# Fitting a minibinder to an HNH nuclease domain

The starting design is a 90-residue, four-helix minibinder resting against a helix of an HNH nuclease domain-containing protein from Alphaproteobacteria.

Target sequence: MERTETHKITITLKFELLLCGNICCSICGQPILKKQKMSIDHYIPKMHGGTDFRDNLFPAHQICNSIKGELMPDEFNARKAEMFQHALDTWRLKKSEKEIVANALAHMNEK

Starting design: SIRNFSDQELQDLLDYFAGLSKEELNKFLNLLISNGDPKGARKFKKANRQLRKLRKQMIATGDDKAFVKKHAYELAKIISEMADIIDNAQ

A model of the two together, with the target as the first chain:
Amino acid sequence: MERTETHKITITLKFELLLCGNICCSICGQPILKKQKMSIDHYIPKMHGGTDFRDNLFPAHQICNSIKGELMPDEFNARKAEMFQHALDTWRLKKSEKEIVANALAHMNEK
Amino acid sequence: SIRNFSDQELQDLLDYFAGLSKEELNKFLNLLISNGDPKGARKFKKANRQLRKLRKQMIATGDDKAFVKKHAYELAKIISEMADIIDNAQ
């Protein structure tokens, strides 16, 4: 049976975020602020064989993780701006989520 | 409710929280109070004290894995309460 670190990593990263901050979202690259919801991104989604080990688990804004969904990294990176714009345009986002998505888009377009 | 931690996760979280410095613990407790959760601060402090006692007992046995397996339910209960307090602080 494969070992899991997901619960440990989630709790300790949330604790670190609250104590110190200085955690960036692995998906959009922007800081995760203390009042923003954080979740754990499976770099390779579990659906595609991604593990629950630390090398596959990264902090992310909850909304950014939801936008990524179950896409493999290469497809997601190719479609990231499109997917974030689609969420901004069509999803029922809270004010805080809308700010995160809009900020992420602004920084993607600067490249 | 009690979260579904693996035994290895319980051991790691016991070491993590019982190993917090006084400065780190007090900083988090003060954060909870300033955020309007003094009850959560009291519960977190009590839970941390419980974990420190359990970690001392674990070390005394010389067999961390056996200790964690024997005390898994108690560890999971304490750590779940701490996790709930952390989640509520976001």

Nonpolar binder side chains gather around the target's Ile11, Phe15 and Leu18, while acidic ones pair with its Lys8 and Lys14. All structures and effects on binding here come from computer prediction, not laboratory experiments.

Each design is compared with the reference, the best so far, which changes only where stated. Residues are the binder's unless assigned to the target.

## The first helix and the central patch

What comes of aspartate in place of Asn4, in the opening loop, and lysine in place of Leu13, in helix 1? The design is inferior by the score. Residue 4's backbone hydrogen bond shifts from target His7 to Lys8, residue 13 moves from target Lys8 to Thr12, and Phe5 leaves target Ile11. Nonpolar packing may suffer, but neither swap can be blamed alone.

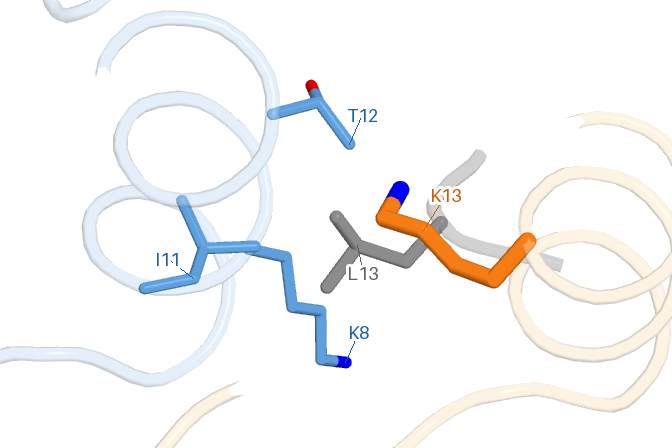
Lysine in place of Leu13 near target Lys8, Ile11 and Thr12, with the old side chain gray, the new one orange and target residues blue. In every panel, a dashed line is a polar contact in that particular model; the text counts only contacts that most of the models share.

How does histidine in place of Phe44, in helix 3, fare? It is predicted to diminish binding sharply. Phe44 lies against target Phe15, whereas the variant cannot be placed reliably. A smaller, polar ring probably suits this greasy patch poorly.

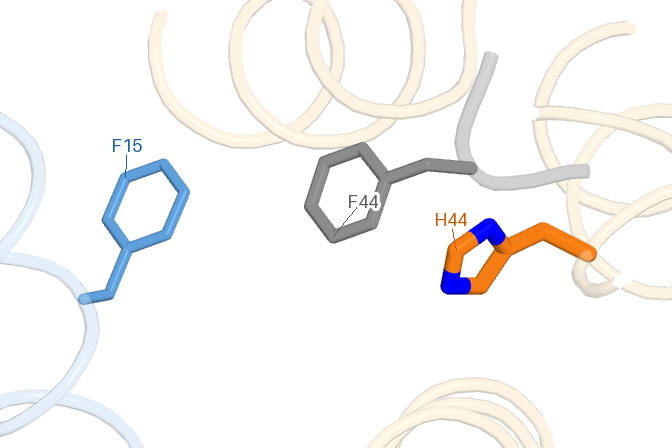
Histidine in place of Phe44, overlaid on the reference pose beside target Phe15.

## Around the end of the target helix

What about tyrosine in place of Leu31, in helix 2? This design is superior by the score and becomes the reference. Tyrosine keeps leucine's contact with target Leu18 and also reaches target Lys34, whose long side chain plausibly makes a good partner for an aromatic ring.

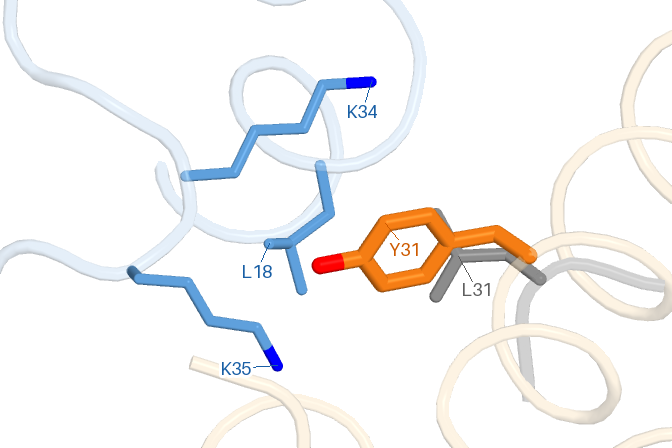
Tyrosine in place of Leu31, with target Leu18, Lys34 and Lys35.

What happens with lysine in place of Glu24, also in helix 2? Predicted binding diminishes greatly. Lysine still touches target Leu19 and even gains a salt bridge to target Glu16, but distant Glu9 loses contacts with target Thr4, Glu5 and His7. The binder may be shifting at the expense of that end.

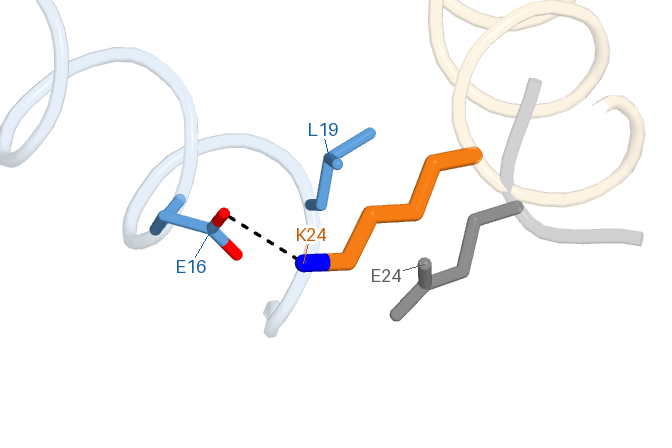
Lysine in place of Glu24, with target Glu16 and Leu19.

How does the binder take methionine in place of Gln90, its terminal residue? By the score, the result is inferior. In the reference, glutamine touches target Leu18 and hydrogen-bonds to the backbone of target Gln36. Methionine packs against target Lys14 and Leu18 but loses that bond, which the added packing apparently cannot replace.

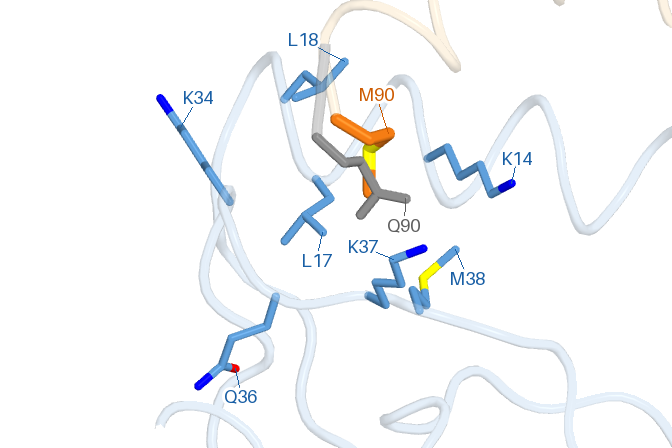
Methionine in place of Gln90, with target residues including Lys14, Leu18 and Gln36.

## Along the hydrophobic stripe

What does histidine in place of Phe17, in helix 1, do? The swap is predicted to diminish binding severely. Phenylalanine spans target Ile11 and Phe15, while histidine holds no lasting contact, and Glu9 loses some packing too. The site seems to need a fully nonpolar ring.

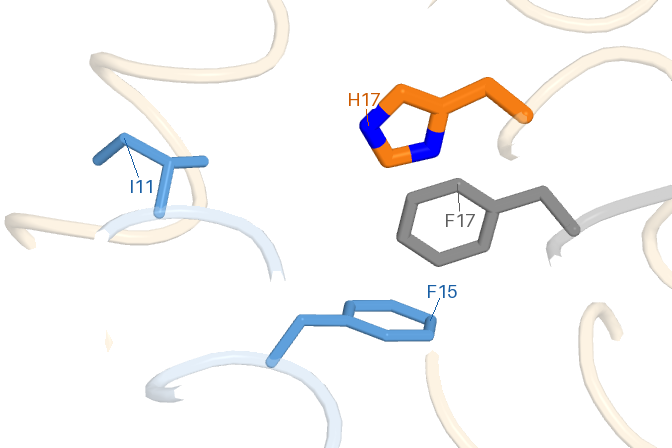
Histidine in place of Phe17, with target Ile11 and Phe15.

And lysine in place of Tyr31? That design is far inferior by the score. Lysine touches target Leu18 and Leu19, but brings a positive charge near target Lys34, where tyrosine packs. Repulsion is a likely cause, and Gln90's bond to target Gln36 also disappears.

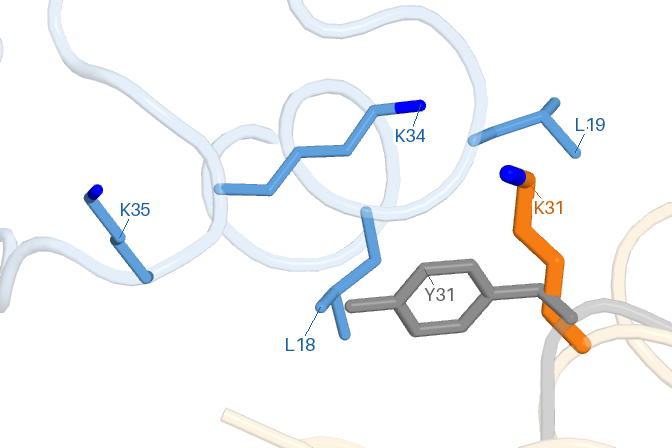
Lysine in place of Tyr31, with target Leu18, Leu19, Lys34 and Lys35.

What follows from aspartate in place of Glu24 with valine in place of Ala83, in helix 4? Together they diminish predicted binding. Residue 24 still meets target Leu19 and residue 83 target Ile11, but Glu9 loses its hydrogen bonds to the backbone of target His7 and Lys8. A shorter acid or a bulkier valine could unsettle the fit; the pairing hides which.

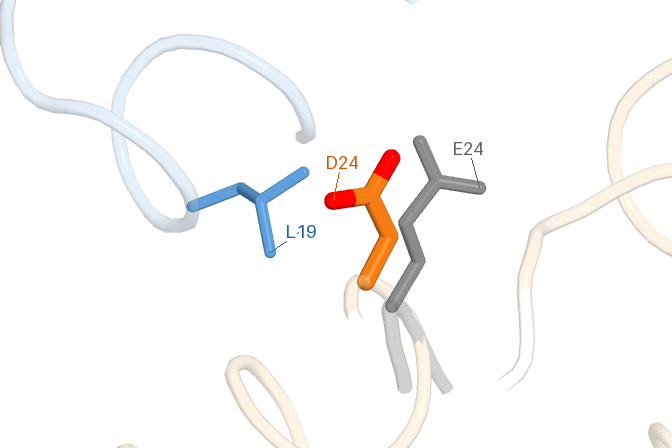
Aspartate in place of Glu24, with target Leu19.

Where does lysine in place of Ile79, in helix 4, lead? The design is about level by the score, so the swap is not kept. Neither side chain makes sustained contact with the target, which may explain why a charge is tolerated.

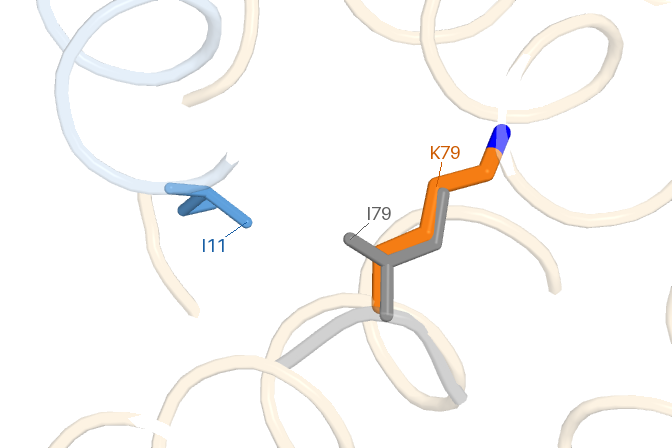
Lysine in place of Ile79, with target Ile11.

## Facing the target's N-terminus

What is the effect of lysine in place of Glu9, in helix 1? Binding is predicted to diminish steeply. Glutamate nestles against the target's Thr4 to Lys8 stretch, accepting backbone hydrogen bonds from its His7 and Lys8. Lysine retains some packing but loses those bonds. An acid probably suits the exposed backbone NH groups at the start of the target helix.

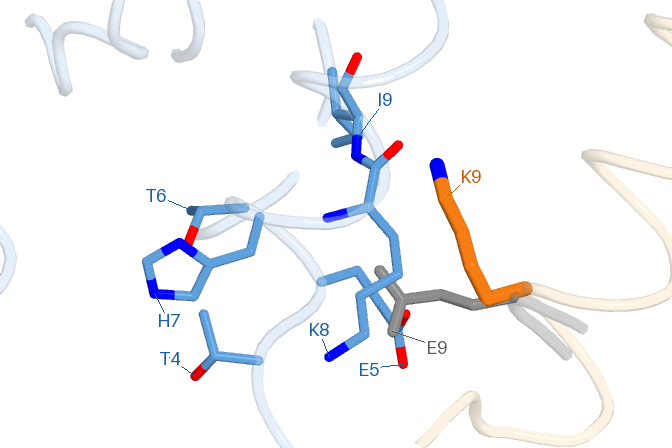
Lysine in place of Glu9, with the target stretch from Thr4 to Ile9.

How about tyrosine in place of Asp12, one turn along? It proves much inferior by the score. Tyrosine still touches target Lys8 but gives up aspartate's salt bridge to it, and Glu9 loses its hold on target His7. Removing a negative charge near target Glu5 apparently does not compensate.

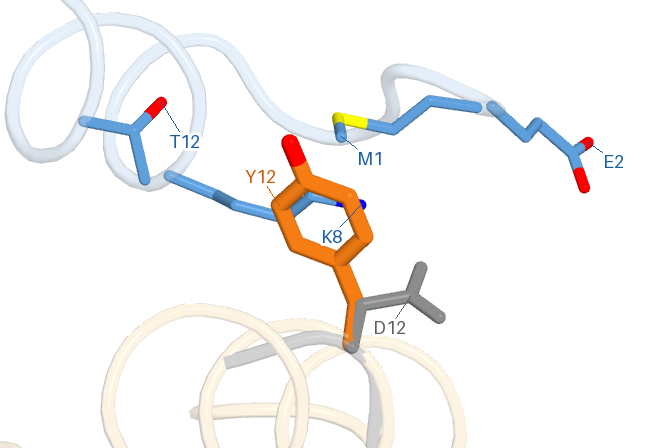
Tyrosine in place of Asp12, with the earlier binder overlaid on the new pose near target Met1, Glu2, Lys8 and Thr12.

## Helices 2, 3 and 4

What results from leucine in place of Lys27, in helix 2? The swap is predicted to diminish binding. Both side chains touch target Leu19, but only lysine can donate a hydrogen bond to its backbone, the probable difference.

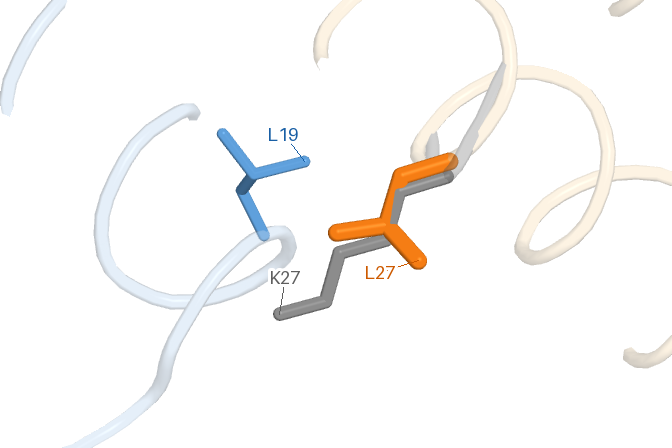
Leucine in place of Lys27, with target Leu19.

What of tyrosine in place of Lys27 together with phenylalanine in place of Ile86, in helix 4? The score marks this design as far inferior. In the reference, Lys27 bonds to target Leu19 and Ile86 packs against target Lys14 and Phe15; the variant finds no dependable position. A lost bond or crowding could be responsible, and the swaps cannot be separated.

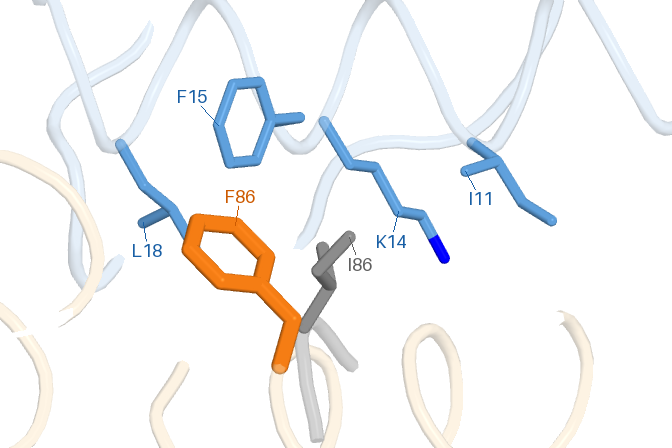
Phenylalanine in place of Ile86, overlaid on the reference pose with target Ile11, Lys14, Phe15 and Leu18.

What happens with leucine in place of Tyr31 and alanine in place of Gly40, in helix 3? Predicted binding diminishes. Leucine keeps target Leu18 but loses target Lys34, while residue 40 has no stable target contact in either form. This fits the earlier preference for tyrosine, though alanine may also contribute.

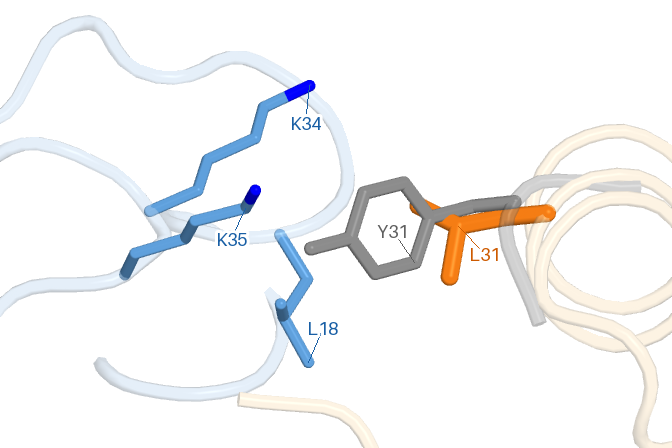
Leucine in place of Tyr31, with target Leu18, Lys34 and Lys35.

How do phenylalanine in place of Ile79 and leucine in place of Ile86 fare? The pair is predicted to boost binding, and both swaps join Tyr31 in the reference. Phe79 now just grazes target Ile11, and Leu86 adds that residue to its contacts with target Lys14 and Phe15. Gln90 also gains a hydrogen bond to the backbone of target Met38. Fuller packing around target Ile11 is a plausible reason, though neither swap is tested alone.

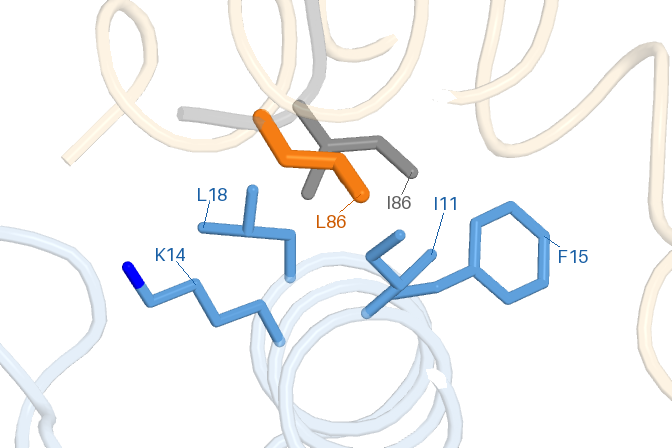
Leucine in place of Ile86, with target Ile11, Lys14, Phe15 and Leu18.

## The aromatic pair on helix 1

What comes of asparagine in place of Tyr16 with tyrosine in place of Phe17? The design is greatly inferior by the score. In the reference, both rings meet target Phe15; Tyr16 also touches target Thr12 and hydrogen-bonds to target Glu16, while Phe17 covers target Ile11. The variant's placement is uncertain. Losing one ring, burying a hydroxyl on the other, or both could explain it.

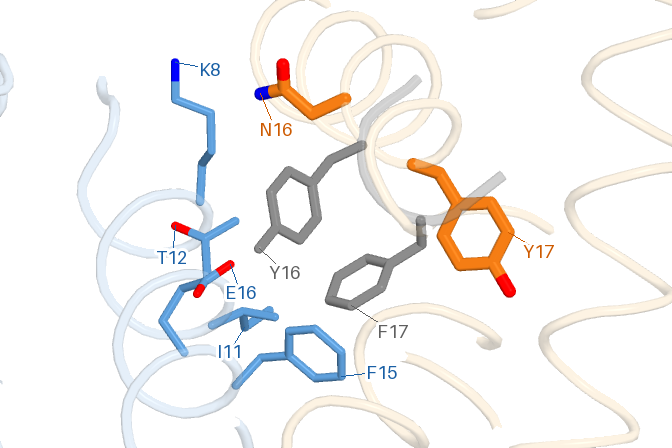
Asparagine in place of Tyr16 and tyrosine in place of Phe17, overlaid on the reference pose with target Lys8, Ile11, Thr12, Phe15 and Glu16.

## What this target wants

The best design overall carries Tyr31, Phe79 and Leu86. It is far superior to the start by the score, and its interface is predicted with confidence.

Final design: SIRNFSDQELQDLLDYFAGLSKEELNKFLNYLISNGDPKGARKFKKANRQLRKLRKQMIATGDDKAFVKKHAYELAKIFSEMADILDNAQ

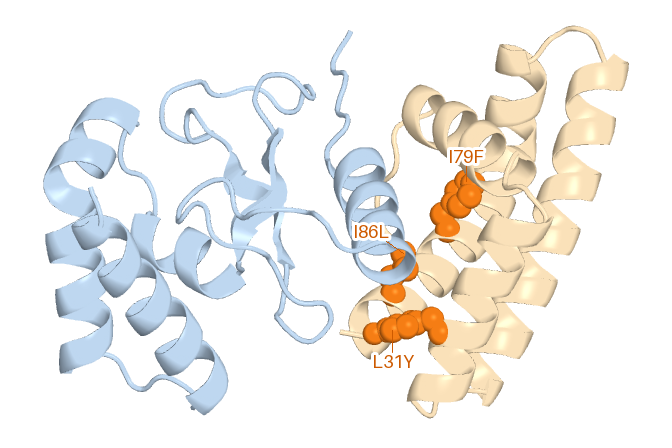
The final complex, with the target pale blue, the binder pale orange and side chains that differ from the start as orange spheres.

The predictions favor a nonpolar cover over target Ile11, Phe15 and Leu18. Phe17 and Phe44 are central, joined by Tyr16, Phe28 and Leu86, the last supported only in combination with Phe79. At position 31, they favor an aromatic side chain that reaches target Lys34.

Around that cover, they favor specific polar partners: Glu9 for the backbone at the start of the target helix, Asp12 for target Lys8, Lys27 for the backbone of target Leu19, and Gln90 for the backbone of target Gln36 and Met38.

They disfavor histidine in the central patch, lysine at binder positions 9, 24 and 31, and trading these hydrogen bonds or salt bridges for packing alone.